Client: The target is the light-independent protochlorophyllide reductase subunit B-like C-terminal domain-containing protein from Bacillales, possibly just one domain: MKWQDESAQLLDELMKPLPVFVRPMAKKSIKSKVEQVAQQAGAEEVNKDHVVRGYIMAAPDKSRAVTALEANQIDLSPYADLLK

The starting antibody Fv, numbered sequentially along each chain, is: VH: QVQLQQSDAELVKPGASVKISCKASGYTSTNSQMHWAKQKPEQGLEWIGYININSGSTKYNEKFKGKATLTADKSSSTAYMQLNSLTSEDSAVYFCKRLDGEHWGQGTTLTVSS VL: DIQMTQSPASLSVSVGETVTITCRASENINYALAWYQQKQGKSPQLLVYAADFLADGVPSRFSGSGSGTQYSLKINSLQSEDFGSYYCQHMSESSSTFGGGTRLEIK

Modelled complex:
Amino acid sequence: MKWQDESAQLLDELMKPLPVFVRPMAKKSIKSKVEQVAQQAGAEEVNKDHVVRGYIMAAPDKSRAVTALEANQIDLSPYADLLK
Amino acid sequence: QVQLQQSDAELVKPGASVKISCKASGYTSTNSQMHWAKQKPEQGLEWIGYININSGSTKYNEKFKGKATLTADKSSSTAYMQLNSLTSEDSAVYFCKRLDGEHWGQGTTLTVSS
Amino acid sequence: DIQMTQSPASLSVSVGETVTITCRASENINYALAWYQQKQGKSPQLLVYAADFLADGVPSRFSGSGSGTQYSLKINSLQSEDFGSYYCQHMSESSSTFGGGTRLEIK
């Protein structure tokens, strides 16, 4: 599935707080969730909205996810229901 | 798809040595460490140490220095653990695993019996 | 060396209950913690890595949390297949330590 450049970049930035040795496993796992979100939305490409949603799904403890997303200047208001 | 295949169960006498193998197949490009753990019946897991299959460098839990010797064959992607001077306290299941914890070998049961 | 203290050592619970297992590290491990499930006679299976990320295929009733020296694994609405043993591990490229384990049994 094709990814927008800024979406691939955001995924890489979201991996940086994790230990280096788990980043390949984490990236693979989160990429799979992101592509599932994009497919369910009927999208031809992965955008940043799909990345944010897939990332939140991978980390049930939302507080750490919020910190990482805010550090990347993501507006969280569209995701309020997912972050509850 | 990554798989870790360990050698078969061993039954040995006290004082002997044994060499357990762990062959990695499939692609794992980012970490070359193979870790080993011991689990006695109905007990917890103990970390033994690791070997970097590519460089051959090792690190041991102090408890297992002198008991375990870790080696590797880079060309076959196989790690080995030799256990020396065996006693009944060495009877356990031994696992190999990757550092990230995603892949474990099936375990090798060692029984040390007179 | 880092010591990992896991509690409780065993727990007897019914299907549908919520379970929390904890691990305390002797020093800050900065989220470098994994949780495993082990069925009797089987290899451990990764549930959680980096303290709070779920491994592939792990149901969302499992969640990891914590920071610094204190970490937890929570199982909501326990299912019959969740019985077994659970271990935390400090994950490090230089050394590693397992928690003592928690045996989760049907009440």

Consultant: All structures and outcomes here are computed predictions, unconfirmed by experiment.

Client: What does the first round do, with heavy-chain L99→D and light-chain Y31→R and A50→Y?

Consultant: Predicted affinity falls. Heavy-chain D99 gives up leucine's packing against target F21, and light-chain R31 sets a positive charge beside target R64. Light-chain Y50 reaches target P19 and V22 but loses the backbone hydrogen bond to R64, and the pose shifts.

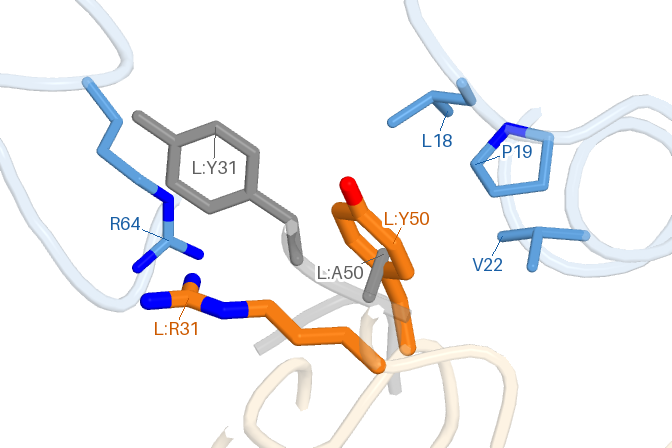
Light-chain A50→Y and Y31→R near target L18, P19, V22 and R64, with old side chains gray, new ones orange and target residues blue. Throughout, dashed lines are the polar contacts of just the one model drawn; the discussion ignores those that don't recur across predictions.

Client: And heavy-chain D100→E alone?

Consultant: It scores far below the starting design. Glutamate still touches target M25, but the light chain loses contacts with target L18, V22 and M25, gaining only P19. The extra length may disturb the neighboring fit.

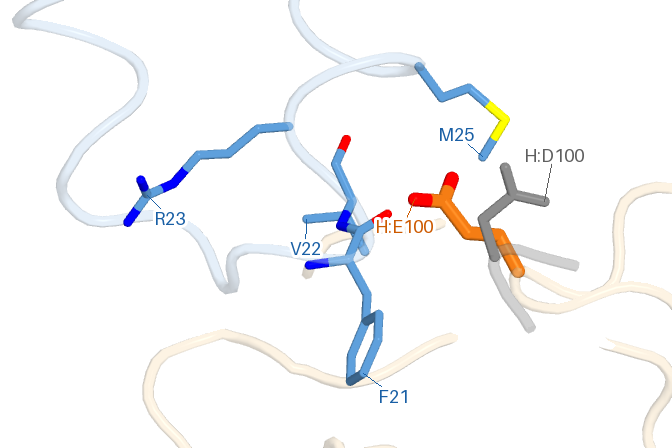
Heavy-chain D100→E near target F21, V22 and M25.

Client: What about heavy-chain D100→T with light-chain F53→R and D56→E?

Consultant: The modelled interaction gets weaker. Heavy-chain T100 adds target F21 and V22. However, light-chain F53 in CDR-L2 lay against target L18, I30, Y55, A58 and A59, and arginine keeps only Y55, probably a poor match for this hydrophobic patch. Light-chain E56 loses aspartate's bonds to target S29 and K33.

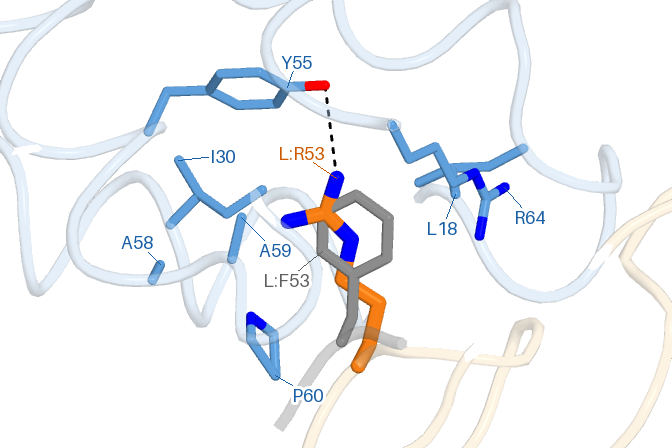
Light-chain F53→R near target L18, I30, Y55, A58 and A59.

Client: Heavy-chain T30→I with light-chain Y49→N and E93→F?

Consultant: This is expected to be a much weaker binder. Originally, heavy-chain T30 touched target P24, light-chain E93 touched F21, and the light-chain framework residue Y49 covered V22, M25 and A26. No reliable pose emerges, so the new contacts are unknown.

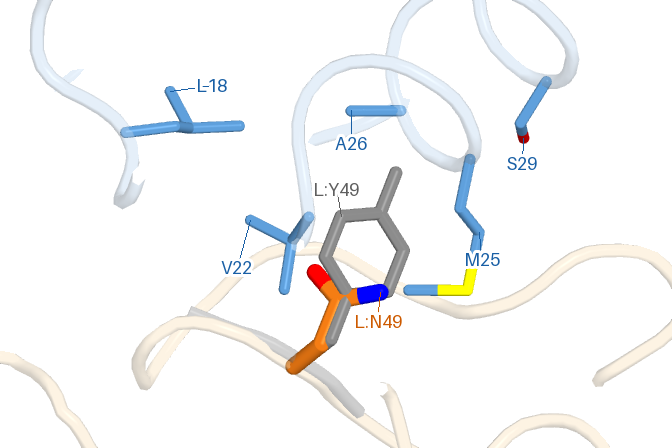
Light-chain Y49→N, overlaid on the earlier pose, near target V22, M25 and A26.

Client: Suppose the light chain takes Y31→F, Y49→S and D56→E?

Consultant: Predicted affinity falls sharply. Light-chain F31 adds target L18, and E56 trades target S29 and K33 for S32. Light-chain S49 hydrogen-bonds to target S29 and keeps M25 but leaves V22 and A26, suggesting serine is too small to replace the ring.

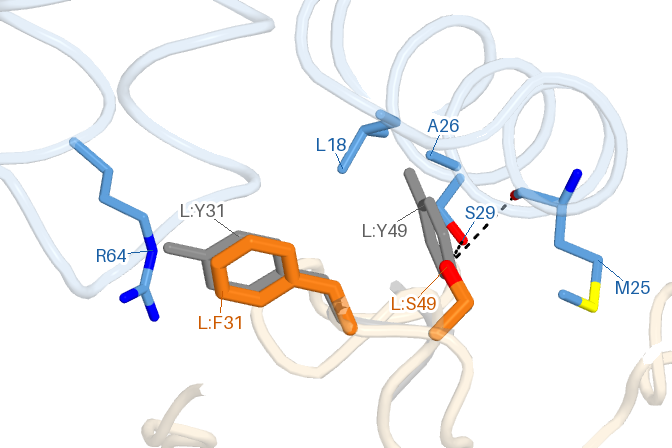
Light-chain Y49→S and Y31→F near target L18, M25, S29 and R64, with the old binder overlaid on the new pose.

Client: How about heavy-chain T30→I with light-chain Y49→H and D56→L?

Consultant: They are predicted to diminish binding greatly, and the pose is too uncertain to read. Histidine is a smaller, more polar ring than tyrosine, and leucine cannot form a salt bridge with target K33, but neither edit is isolated.

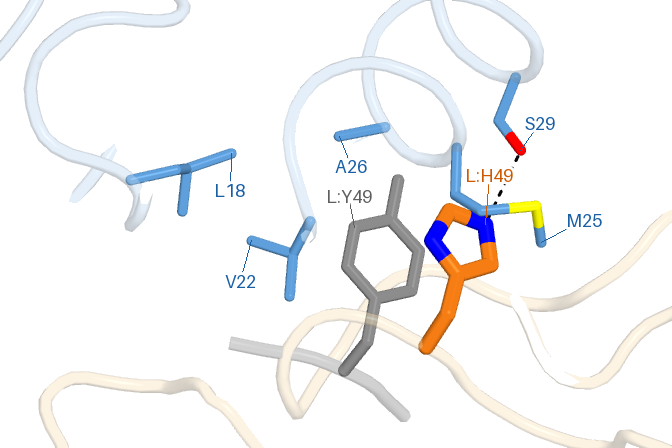
Light-chain Y49→H near target V22, M25 and A26.

Client: Light-chain D52→I by itself?

Consultant: It scores below the starting design. Isoleucine removes a like-charge pairing with target D61 but also the salt bridge to target R64. Light-chain A50 loses its bond to R64 too, so this charged spot seems to prefer a polar partner.

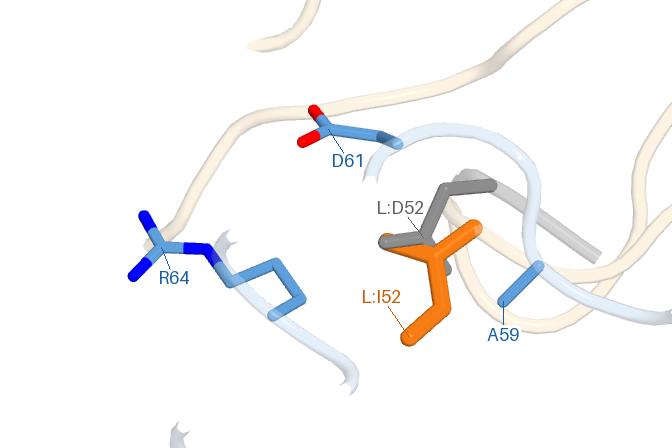
Light-chain D52→I near target D61 and R64.

Client: And heavy-chain N31→D with light-chain A50→I and D52→E?

Consultant: The modelled interaction weakens. Heavy-chain position 31 barely participates either way, and light-chain E52 preserves the salt bridge. Light-chain I50 exchanges target L18 and R64 for P19 and V22, while light-chain F53 loses target I30, Y55 and A59. As in round one, bulk at position 50 may displace the loop.

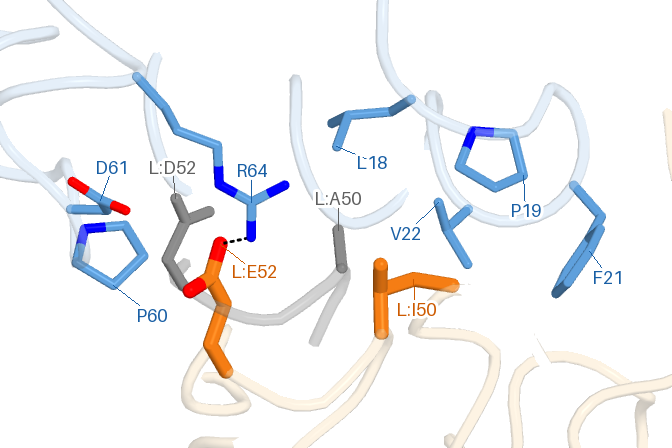
Light-chain D52→E and A50→I near target L18, P19, V22, D61 and R64.

Client: What does light-chain A32→Y do?

Consultant: Predicted affinity rises, making this the best design so far. Alanine in CDR-L1 only grazed target P19, whereas tyrosine rests against both P19 and F21. Aromatic rings pair well with proline and phenylalanine, and this one likely fills unused space.

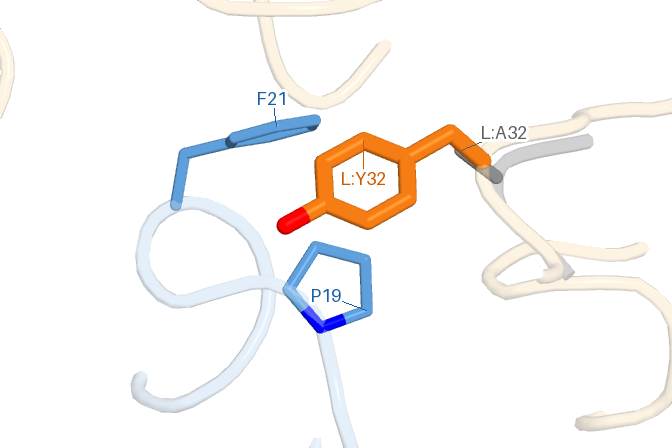
Light-chain A32→Y near target P19 and F21.

Client: On that design, what about light-chain Y49→D, D56→P and M91→F?

Consultant: The result scores far below it, without a dependable pose. Light-chain M91 had touched target F21, and D56 had bonded to S29 and K33. Light-chain D49 would bring a charge to the nonpolar surface around target V22, a plausible but unproven cause.

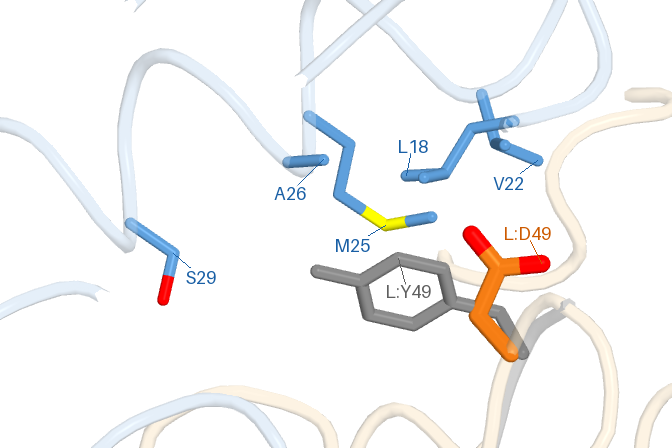
Light-chain Y49→D, overlaid on the earlier pose, near target V22, M25 and A26.

Client: And heavy-chain D100→E, now alongside light-chain Y32?

Consultant: Again, the modelled interaction gets much weaker. Glutamate touches only target M25, as aspartate did, while the light chain loses contacts with target A59, P60 and K33. The cost seems indirect.

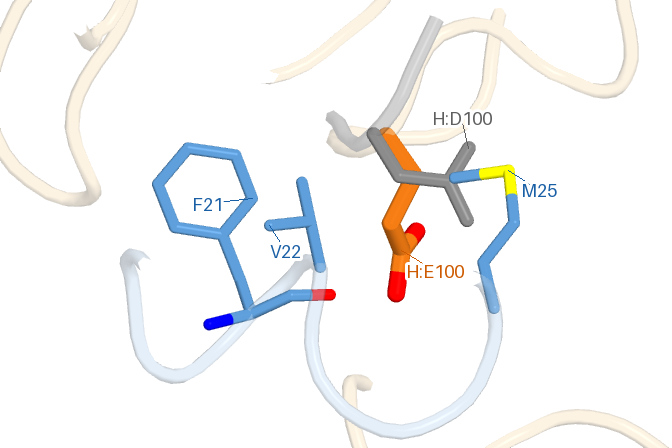
Heavy-chain D100→E near target F21, V22 and M25.

Client: Heavy-chain L99→I and D100→R with light-chain L54→I?

Consultant: That is expected to be a far weaker binder. Both isoleucines keep their partners, target F21 and P60 respectively. Heavy-chain R100 adds target V22 and F21, hydrogen-bonding to the latter's backbone, yet the light chain loses target Y55 and the K33 salt bridge. Local gains need not improve the whole interface.

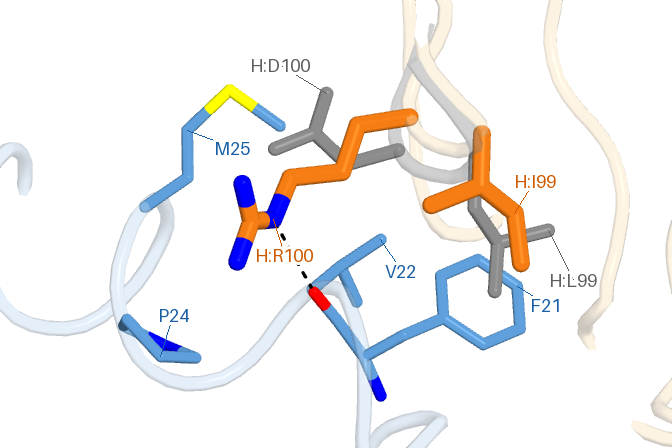
Heavy-chain D100→R and L99→I near target F21, V22 and M25.

Client: What happens with light-chain D52→S, M91→Q and S92→T?

Consultant: Together they are predicted to boost binding, and all carry forward. Light-chain S52 replaces the salt bridge to target R64 with a hydrogen bond, perhaps benefiting from lost repulsion with target D61. Light-chain Q91 still touches target F21 and T92 still only grazes it, so no single edit earns the credit.

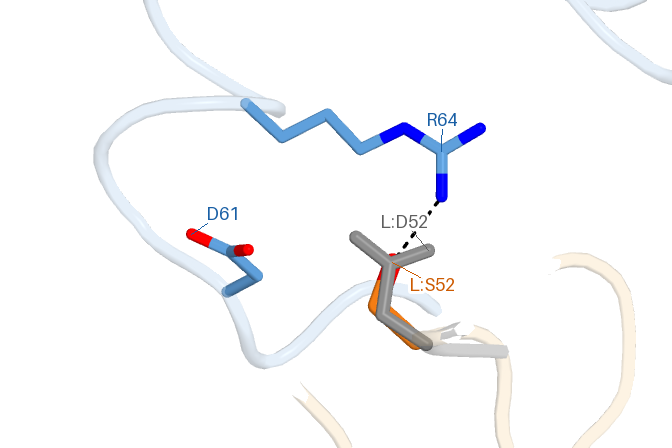
Light-chain D52→S near target D61 and R64.

Client: Light-chain A51→G?

Consultant: Predicted affinity is essentially unchanged, so alanine stays. Either residue only brushes target R64, suggesting the methyl group contributes little.

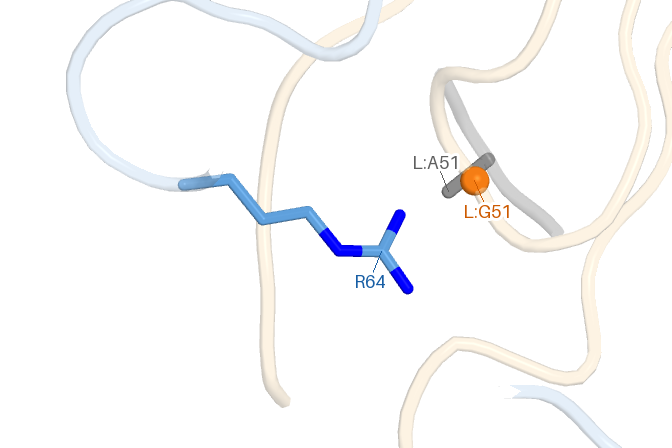
Light-chain A51→G near target R64.

Client: Heavy-chain L99→V with light-chain Y31→L and D56→H?

Consultant: This scores below the best design so far. Heavy-chain V99 keeps target F21 and light-chain L31 keeps target R64, but light-chain H56 has no steady partner. Light-chain F53 also trades target I30 and Y55 for P60, possibly loosening its hold on the hydrophobic patch.

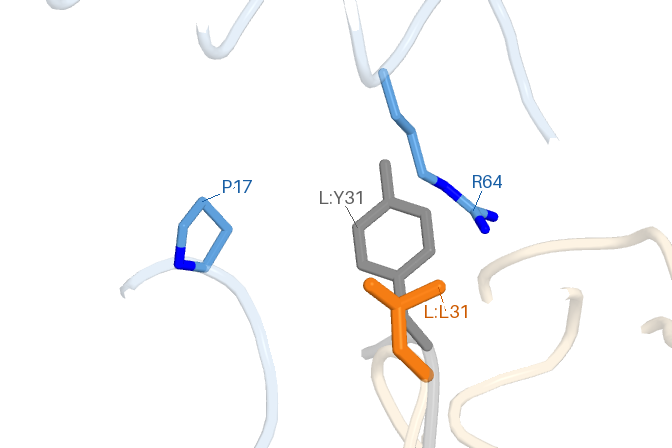
Light-chain Y31→L near target P17 and R64.

Client: What about heavy-chain E102→I?

Consultant: It is predicted to diminish binding. Both side chains lie against target M25, so the contacts don't explain the drop.

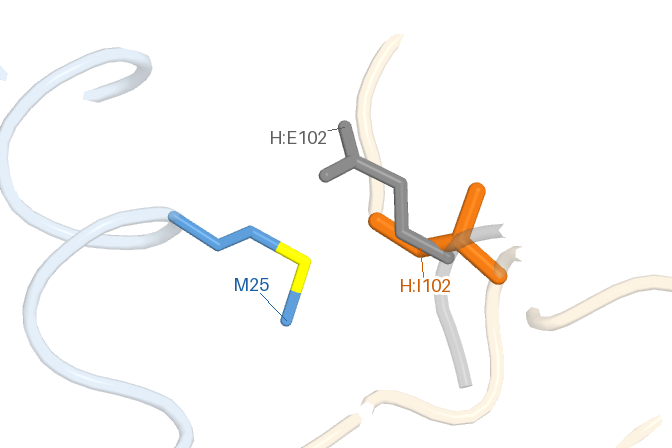
Heavy-chain E102→I near target M25.

Client: And heavy-chain L99→I alone?

Consultant: The modelled interaction holds about level, and leucine stays. Both isomers offer target F21 a similar hydrophobic surface, which suggests this edit was not the main problem in round twelve.

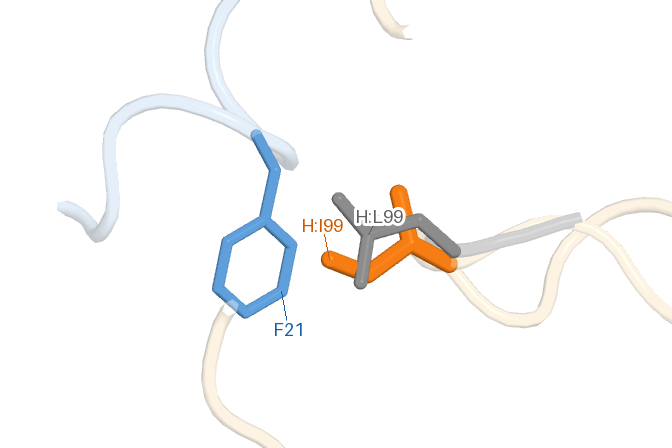
Heavy-chain L99→I near target F21.

Client: How about heavy-chain D100→E with light-chain S52→D and F53→W?

Consultant: The modelled interaction gets stronger, and all three are kept. Light-chain W53 retains target L18, I30 and A59, swapping Y55 for A26 and P60. Light-chain D52 restores the salt bridge to target R64, and Y49 gains a hydrogen bond to target A26's backbone, though light-chain A50 and L54 lose their backbone bonds. Heavy-chain E100 now reaches target F21 as well as M25. It scored poorly alone twice, so the larger ring may change its setting, but no variant isolates that.

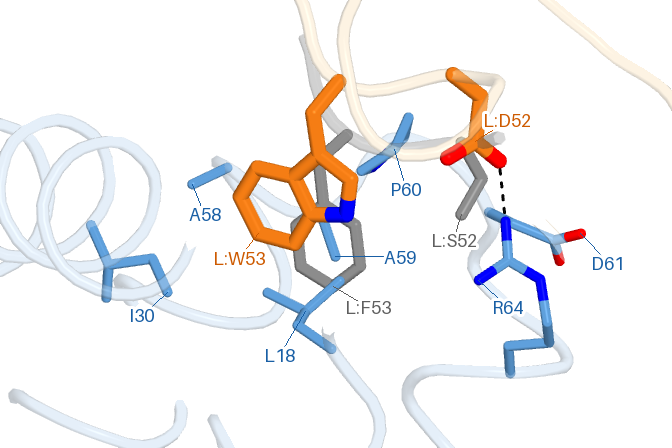
Light-chain F53→W and S52→D near target L18, I30, A59, P60, D61 and R64.

Client: Which design comes out best overall?

Consultant: That last one, with a confidently modelled interface and predicted affinity far above the start. It carries heavy-chain D100→E and light-chain A32→Y, F53→W, M91→Q and S92→T: VH: QVQLQQSDAELVKPGASVKISCKASGYTSTNSQMHWAKQKPEQGLEWIGYININSGSTKYNEKFKGKATLTADKSSSTAYMQLNSLTSEDSAVYFCKRLEGEHWGQGTTLTVSS VL: DIQMTQSPASLSVSVGETVTITCRASENINYYLAWYQQKQGKSPQLLVYAADWLADGVPSRFSGSGSGTQYSLKINSLQSEDFGSYYCQHQTESSSTFGGGTRLEIK

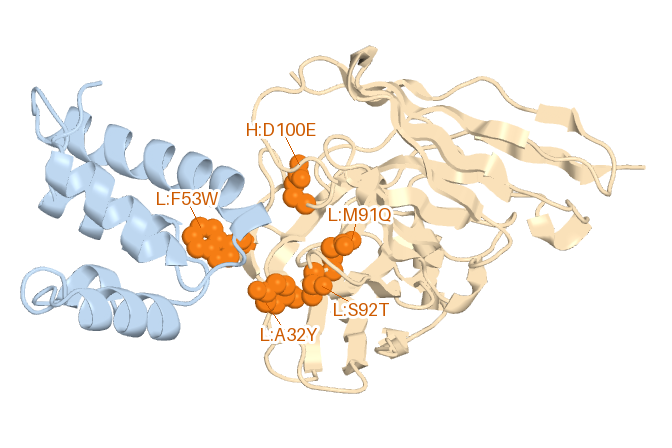
The final complex, with the target pale blue, the binder pale orange and side chains that differ from the start as orange spheres.

Client: So what does this target want from a binder?

Consultant: The predictions favor aromatic rings on its nonpolar surfaces: light-chain Y32 against target P19 and F21, Y49 across target V22, M25 and A26, and W53 in the patch around target L18, I30 and A59. Only Y32 is supported by a single edit, although every variant replacing Y49 scores far lower.

They also favor leucine or isoleucine at heavy-chain 99 against target F21, glutamate over isoleucine at heavy-chain 102, and aspartate or serine at light-chain 52 facing target R64. Heavy-chain E100 is favored only in its final combination.

They disfavor isoleucine at light-chain 52 and, on evidence from combined edits, bulk at light-chain 50, arginine at light-chain 31 or 53, and replacing light-chain D56, even though it makes no steady contact in the final model.